The target was a GIY-YIG nuclease family protein from a Methanomassiliicoccales archaeon, possibly a single domain of it: MRSSPGAYVLVVHLSAPAAIGVGSLGPISLEEGHYLYCGSAQAGLMPRLARHMRPDKKKHWHIDFLTCAGSALGALVLKGGKDTECRLADAVSDIPGVEPVGRGFGSSDCGCPTHLFHVRNDVPLSTVLDVLRSSFPNGDLNGQSI

The starting design was a minibinder of 74 residues: MSKDEIDFFLEFLANAHKITGKPPPPIDPSKMSEEELEELVRGMEEGKYGVFIDLDKGTFTIFKKEELEKFERQ

Modelled complex:
């Protein structure tokens, strides 16, 4: 049994517009394109991410509706828990061309309006990664070039 | 995977190299051999691969999605 807590930004691609029913949130309309979902796993990061990568599963969490409708491509991970998850959501929300999706999506105990975001098609992934890298510097990397 | 998914995934891999500062498996399409690119693209088209980027350690891992199932079982 390995418990490795962590926070993450999951990257999911949706190949066509969809409407997903998300429990008490009701239906959410989704454009095609790339989505960023901020989450954390207190009991184990790898089991949580492995579940996100499977396309076929019974839907239990808000994010399951998206990962079943689209394709999870990977994640950026770091140490931290719920506080770090909220900081990730704040950082992502400040990226030009990234728009929040679904009020209350994954953010029930956080001051953030949502933890799900849509990336406008003209925003390069490198811009997203540069912002996240700058917002969460790793001491072991000592601020070397990106 | 659709073409858009593959393109985004390749961009994701290319940026992983920039973040780590280390030469992982060649993931910059402009620097990979034609053979390496074809194998990677074929695996991606079959939905086999994903990428985790560790911001704390400055590392990344390319994984086969089927091998992740063992972590769900414990």
């Amino acid at each position: 049994m390995r418990s490795s807590p962590g926070a993450y930004v999951l990257v999911v691609h949706l190949s066509a517009p969809a409407a997903i029913g998300v429990g008490s949130l009701g239906p959410i309309s989704l454009e095609e394109g790339h989505y960023l979902y901020c989450g954390s796993a207190q009991a184990g990061l790898m089991p949580r991410l492995a579940r996100h990568m499977r396309p076929d599963k019974k839907k239990h969490w808000h994010i399951d509706f998206l990962t079943c409708a689209g394709s999870a491509l990977g994640a950026l991970v770091l140490k931290g828990g719920k506080d770090t998850e909220c900081r990730l959501a704040d950082a992502v929300s400040d990226i030009p061309g990234v728009e929040p999706v679904g009020r209350g999506f994954g953010s029930s105990d956080c001051g953030c309006p949502t933890h799900l975001f849509h990336v406008r098609n003209d925003v390069p992934l490198s811009t997203v990664l540069d912002v996240l890298r700058s917002s969460f510097p790793n001491g072991d990397l000592n601020g070397q070039s990106i | 995977m659709s073409k858009d998914e593959i393109d985004f995934f390749l961009e994701f891999l290319a940026n992983a190299h920039k973040i780590t500062g280390k030469p992982p498996p060649p993931i910059d399409p402009s620097k990979m051999s034609e053979e390496e690119l074809e194998e990677l693209v074929r695996g991606m088209e079959e939905g086999k691969y994903g990428v985790f980027i560790d911001l704390d350690k400055g590392t990344f891992t390319i994984f086969k999605k089927e091998e992740l199932e063992k972590f769900e079982r414990q």

The site centered on a target strand running from Ser71 to Leu78, with which binder residues 51 to 55 paired through backbone hydrogen bonds. On one side, the binder's first helix lay against target Leu125 and Leu129. On the other, its third helix covered target Met46, Ala50 and Met53. Every structure and binding outcome described here came from computation rather than experiment. Each mutant was compared with the baseline, the best design up to that point.

The first mutant changed asparagine 15 to glutamate, glutamate 45 to tyrosine and aspartate 56 to serine, and its predicted interaction with the target was greatly strengthened. Whereas Glu45 had made no steady contact, Tyr45 rested against target His13, His34 and Leu73 and hydrogen-bonded to His34. Ser56 traded target Leu78 and Lys79 for Gly139, while Glu15 approached the like charge of target Asp130. The new aromatic contact was a plausible source of the gain, although it was not tested alone. All three substitutions entered the baseline.

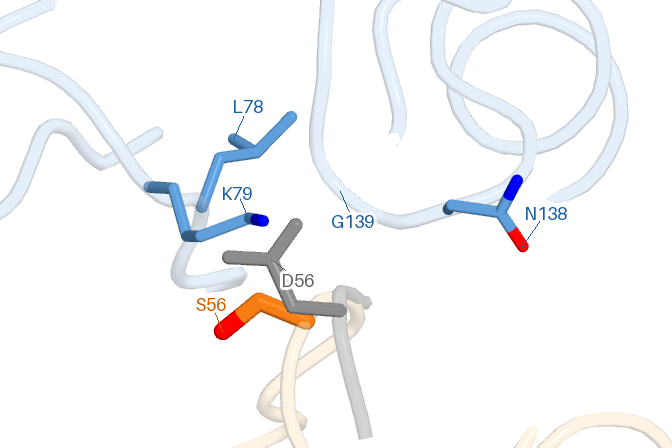
Aspartate 56 to serine is shown near target Leu78, Lys79 and Gly139, with the old side chain gray, the new one orange and target residues blue. Here and below, any dashes link polar atoms that lie close in one sampled model; the description keeps to bonds found in a majority of the models.

Following substitution of aspartate 54 to proline, the complex showed severely impaired binding in the model. The residue left target Val77, its backbone bonded to target Arg133, and the binder shifted. Proline restricts the backbone and lacks an amide hydrogen, so it probably suited the paired strand poorly. Asp54 was retained.

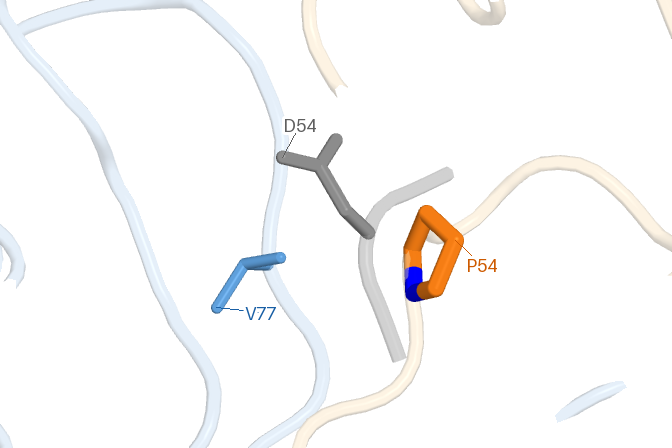
Aspartate 54 to proline is shown beside target Val77.

Leucine 55 to glutamine with glutamine 74 to aspartate produced much looser predicted binding than the baseline. Gln55 preserved the backbone bond to target Val77 but left target Leu78 for Phe136 and Gly139, and Asp74 lost a contact with target Arg2. Either loss could have mattered, and neither substitution was kept.

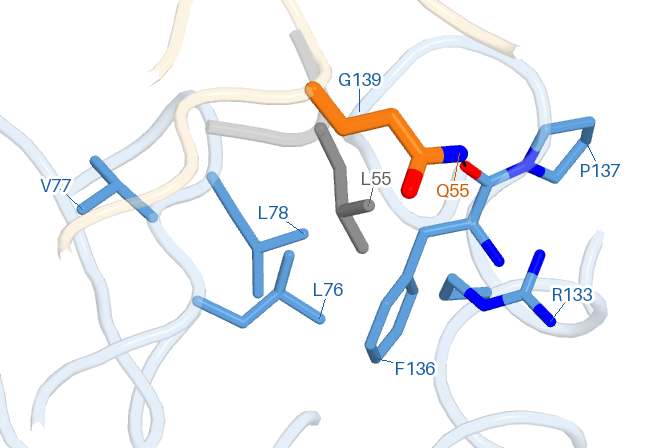
Leucine 55 to glutamine is shown among target Val77, Leu78, Phe136 and Gly139.

With phenylalanine 12 to glutamate and isoleucine 53 to valine, computed engagement of the target waned sharply. Phe12 had covered target Leu125 and Leu129, whereas Glu12 formed a salt bridge with target Arg133 in a shifted pose. Val53 maintained the strand pairing but no longer reached target Leu129. The salt bridge apparently could not repay the lost hydrophobic packing, and the mutant was discarded.

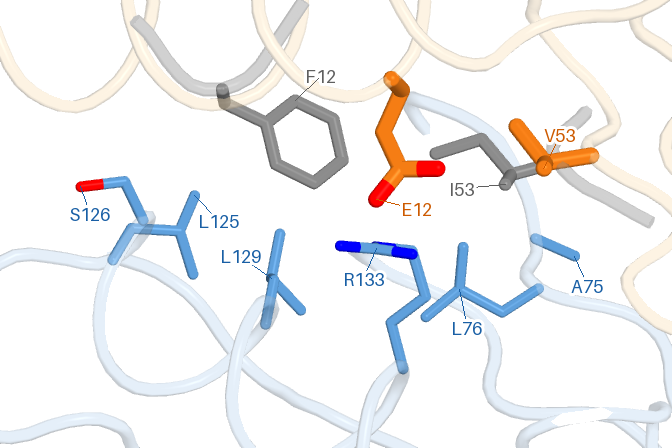
Phenylalanine 12 to glutamate and isoleucine 53 to valine are shown with target Leu76, Leu125, Leu129 and Arg133.

The modeled complex suggested that glutamate 15 to asparagine, tyrosine 45 to methionine and glycine 50 to valine together loosened binding greatly. Met45 still touched target His13 and Leu73 but lost both packing and hydrogen bonding with His34. Asn15 removed the like-charge pairing, and Val50 settled against target Met53 and Leu73, yet these apparent gains did not rescue the mutant. The baseline stood.

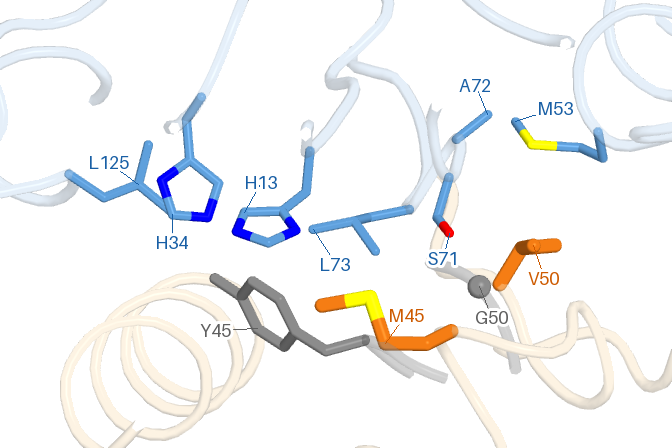
Tyrosine 45 to methionine and glycine 50 to valine are shown with target His13, His34, Met53 and Leu73.

In the mutant combining lysine 65 to glutamate, leucine 68 to phenylalanine and glutamate 72 to glutamine, the predicted interaction was greatly weakened. Glu65 lost contact with the target, and neutral Gln72 could not sustain the salt bridge to target Arg54. Phe68 met the same target residues as leucine, Ala50 and Met53. The effects could not be separated, and all three were dropped.

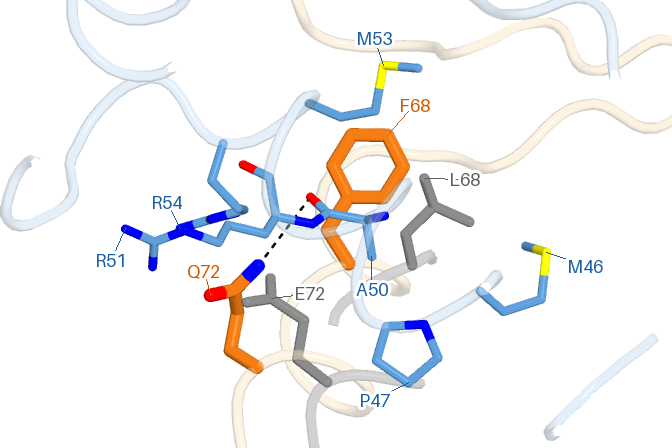
Glutamate 72 to glutamine and leucine 68 to phenylalanine are shown with target Ala50, Arg51, Met53 and Arg54.

Following leucine 68 to isoleucine alone, the complex showed much poorer predicted binding. Ile68 still contacted target Ala50 and Met53, but the binder moved, and its Phe9, Ile19 and Ile53 lost contacts with target Leu125 or Leu129. Isoleucine branches close to the backbone, and its shape may have fitted this helical position less well. Leu68 stayed.

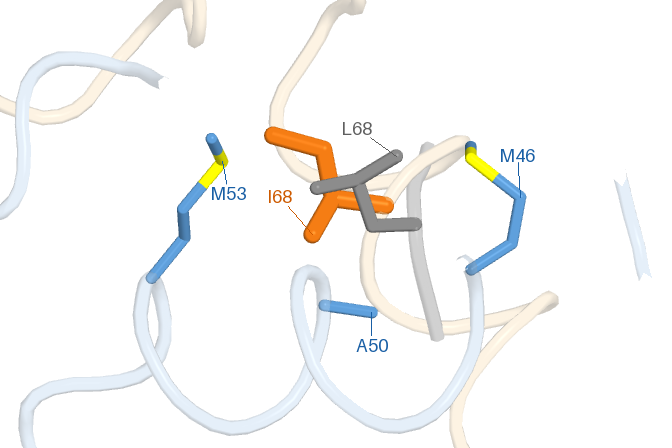
Leucine 68 to isoleucine is shown against target Met46, Ala50 and Met53.

Phenylalanine 8 to tyrosine produced tighter predicted binding than the baseline. In the baseline model, Phe8 only grazed target Asn121. Tyr8 packed against target His34, Pro124 and Leu125 and hydrogen-bonded to the backbone of Val123. Because the two side chains differ only by a hydroxyl, that group probably anchored the ring where it could pack. This mutant became the baseline.

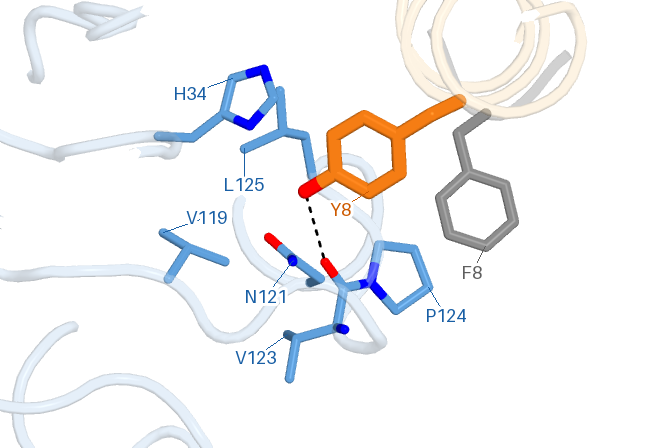
Phenylalanine 8 to tyrosine is shown with target His34, Asn121, Val123, Pro124 and Leu125.

With phenylalanine 52 to isoleucine, computed engagement persisted essentially unchanged. The smaller side chain kept target Met46, gave up Leu49, Met53 and Ala75, and gained Val77. The position therefore seemed to accept more than one hydrophobic shape, but with no clear advantage to isoleucine, Phe52 remained.

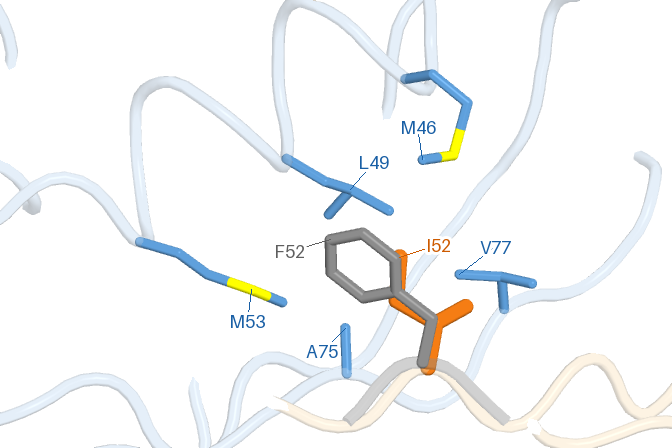
Phenylalanine 52 to isoleucine is shown among target Met46, Leu49, Met53, Ala75 and Val77.

The model suggested that isoleucine 53 to valine with lysine 65 to glutamine tightened binding. Val53 preserved the backbone bonds to target Ala75 and Val77 and the contact with Leu76, while Gln65 surrendered hydrogen bonds to the target backbone. These local contacts did not explain the gain, although binder Tyr8 acquired a bond to the backbone of target Leu125. Both substitutions were carried forward. Valine's acceptance here also pointed to Glu12 as the likelier liability in their earlier pairing.

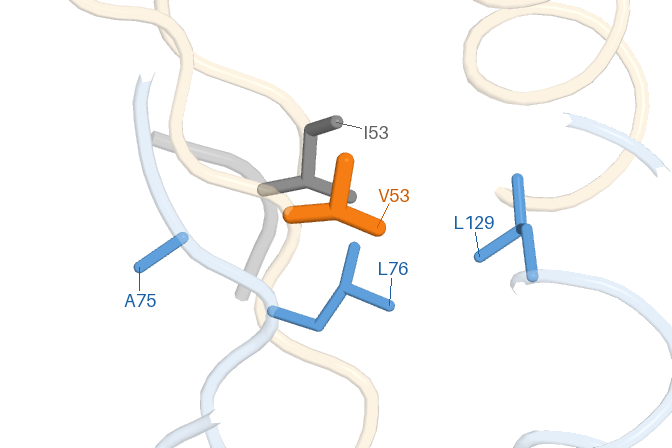
Isoleucine 53 to valine is shown with target Ala75, Leu76 and Leu129.

In the mutant carrying glutamate 5 to aspartate and leucine 68 to phenylalanine, the predicted interaction was much weakened. Asp5 escaped the like charge of target Glu32 but made little contact, and Phe68 rested on target Ala50 instead of Met53. Binder Tyr8 also lost its bonds to the target backbone, suggesting a wider disturbance. Neither substitution was adopted.

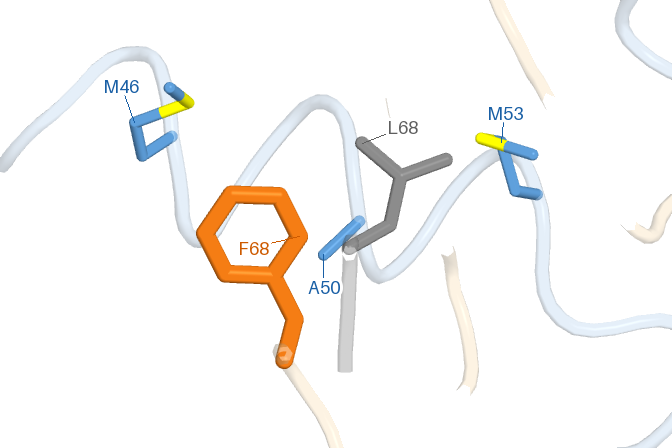
Leucine 68 to phenylalanine is shown beside target Met46, Ala50 and Met53.

Following isoleucine 19 to leucine, tyrosine 45 to lysine and serine 56 to threonine, the complex showed severely impaired computed binding. Lys45 retained a backbone bond to target Ser71 but none of the ring's contacts with target His13, His34 and Leu73. Leu19 lost target Leu129, and Thr56 lost target Gly139. Each substitution thus removed something, and the baseline was unchanged.

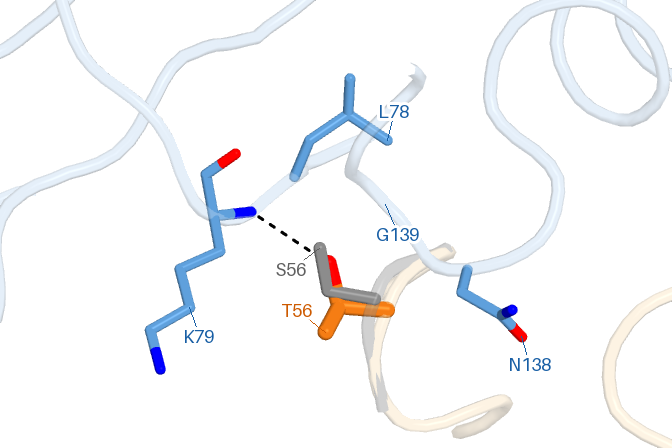
Serine 56 to threonine is shown near target Lys79 and Gly139.

Alanine 16 to phenylalanine, proline 23 to threonine and leucine 68 to phenylalanine together produced far looser predicted binding. Neither Phe16 nor Thr23 held a steady contact with the target. Phe68 reached target Ala50 as well as Met53, but binder Glu15 and Ile19 came away from target Leu129. Added bulk may have unsettled the fit, and the mutant was set aside.

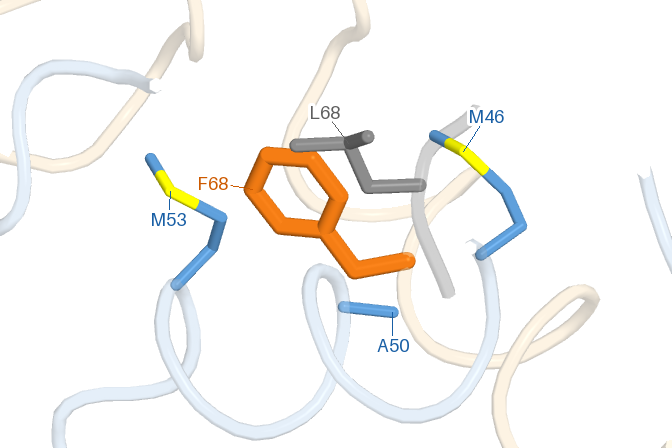
Leucine 68 to phenylalanine is shown with target Met46, Ala50 and Met53.

With tyrosine 8 to phenylalanine and alanine 16 to phenylalanine, predicted engagement fell steeply. Phe8 lost the hydrogen bonds to the target backbone and packed only against target Leu125, while Phe16 again found no partner on the target. The result agreed with an anchoring role for the hydroxyl, though Phe16 may have contributed. Both were rejected.

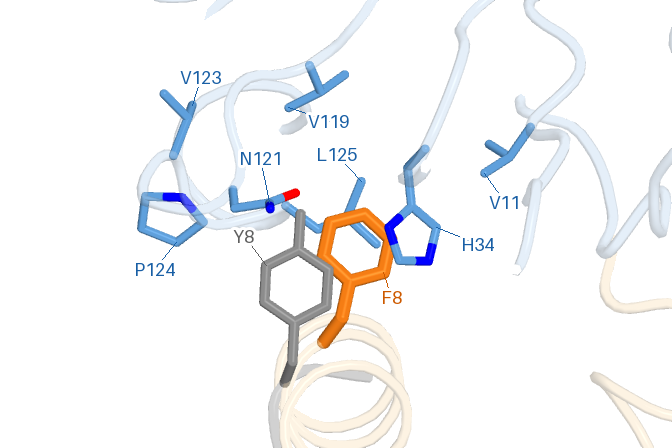
Tyrosine 8 to phenylalanine is shown with target His34, Val123, Pro124 and Leu125.

The modeled complex indicated that phenylalanine 60 to valine with leucine 68 to phenylalanine greatly loosened binding. Neither residue at position 60 made steady target contact, so any effect there was presumably transmitted through the binder's fold. Phe68 added target Ala50, but binder Tyr8 lost its hydrogen bonds to the target. The baseline was kept.

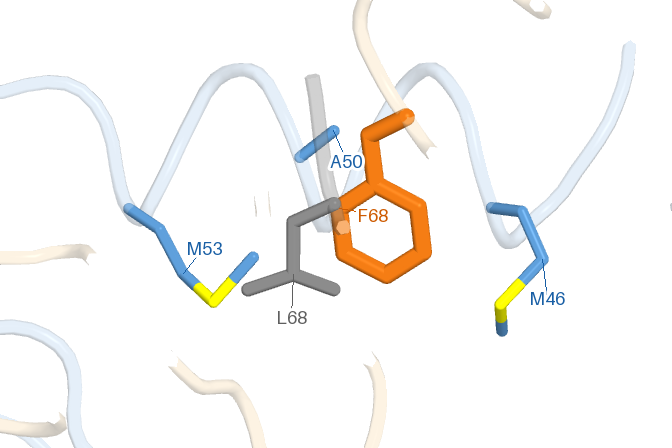
Leucine 68 to phenylalanine is shown against target Met46, Ala50 and Met53.

In the mutant combining tyrosine 8 to asparagine, glutamate 11 to histidine and valine 53 to tyrosine, the computed interaction was greatly weakened. Asn8 bonded to the backbone of target Leu125 but supplied none of the ring's packing. His11 preserved a bond to target Ser126, and Tyr53 added contacts with target Leu129 and Arg133. Lost packing at position 8 or crowding at 53 could have been responsible, and none of the three was retained.

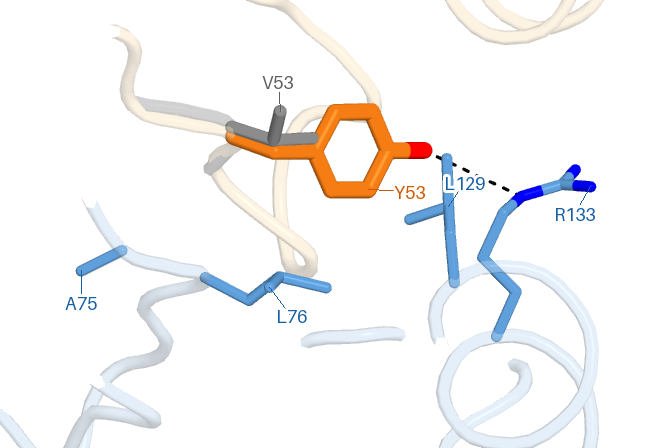
Valine 53 to tyrosine is shown with target Ala75, Leu76, Leu129 and Arg133.

Following isoleucine 19 to leucine, leucine 68 to lysine and glutamate 72 to aspartate, the complex showed far poorer predicted binding. All three positions lost steady contact with the target. Lysine brought a charge to a position that had covered target Met53, and aspartate was perhaps too short to reach target Arg54. This mutant was also discarded.

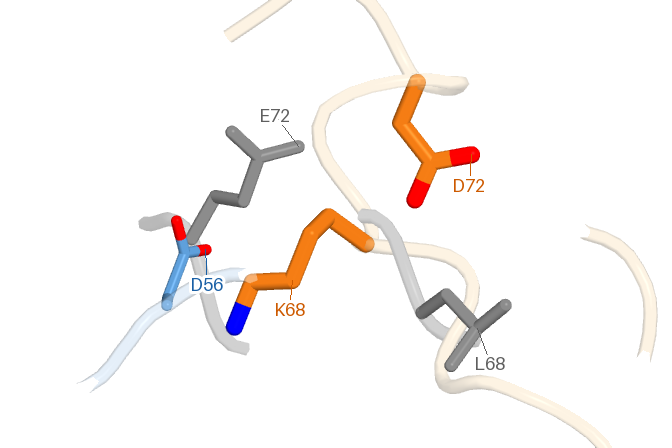
Glutamate 72 to aspartate and leucine 68 to lysine are shown with target Asp56, the old binder being superimposed on the new pose.

Glutamate 5 to aspartate, phenylalanine 12 to isoleucine and isoleucine 19 to glutamate produced much looser computed binding than the baseline. Asp5 only brushed the target, and Ile12 kept target Leu129 but lost Leu76 and Leu125. Glu19 exchanged its predecessor's packing for a salt bridge with target Arg133, a trade that again appeared unprofitable. The substitutions were not kept.

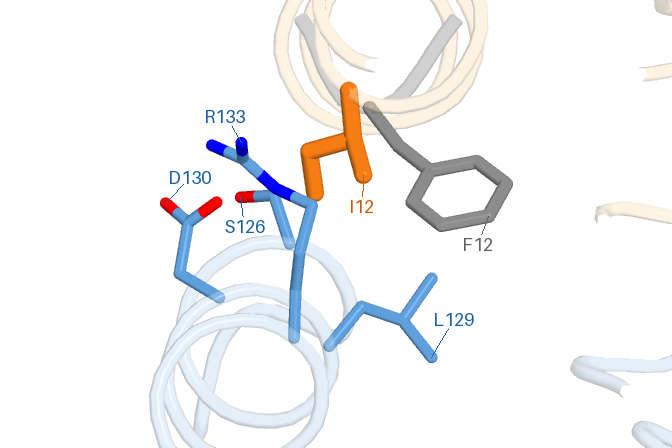
Phenylalanine 12 to isoleucine is shown with target Ser126, Leu129, Asp130 and Arg133, the old binder being superimposed on the new pose.

The best design overall carried Tyr8, Glu15, Tyr45, Val53, Ser56 and Gln65, and was predicted to bind far better than the starting design: MSKDEIDYFLEFLAEAHKITGKPPPPIDPSKMSEEELEELVRGMYEGKYGVFVDLSKGTFTIFKQEELEKFERQ

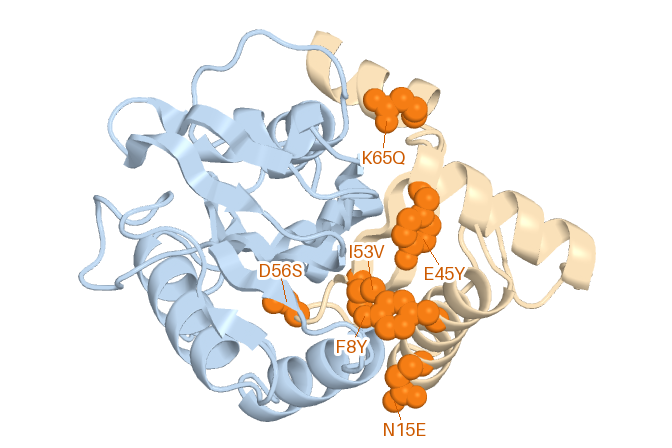
The final complex is shown with the target pale blue, the binder pale orange and the side chains that differ from the start as orange spheres.

Taken together, the predictions favored a binder whose residues 51, 53 and 55 paired with the backbone of target Leu73, Ala75 and Val77. This segment suited hydrophobic side chains: phenylalanine or isoleucine at 52, valine or isoleucine at 53, and leucine at 55. Near target His34, the models preferred tyrosines at binder positions 8 and 45, each combining ring packing with hydrogen bonding, although only Tyr8 was tested alone. Binder Phe12 and Ile19 covered the hydrophobic patch around target Leu129. On the opposite flank, binder Leu68 met target Met53, and binder Glu72 formed a salt bridge with target Arg54.

The predictions disfavored proline at binder position 54 and isoleucine at 68, each on its own. With less certainty, since the substitutions came in groups, they also argued against phenylalanine or lysine at 68, bulk at 16, shortening or neutralizing binder Glu72, removing either tyrosine, and giving up hydrophobic packing for a salt bridge to target Arg133.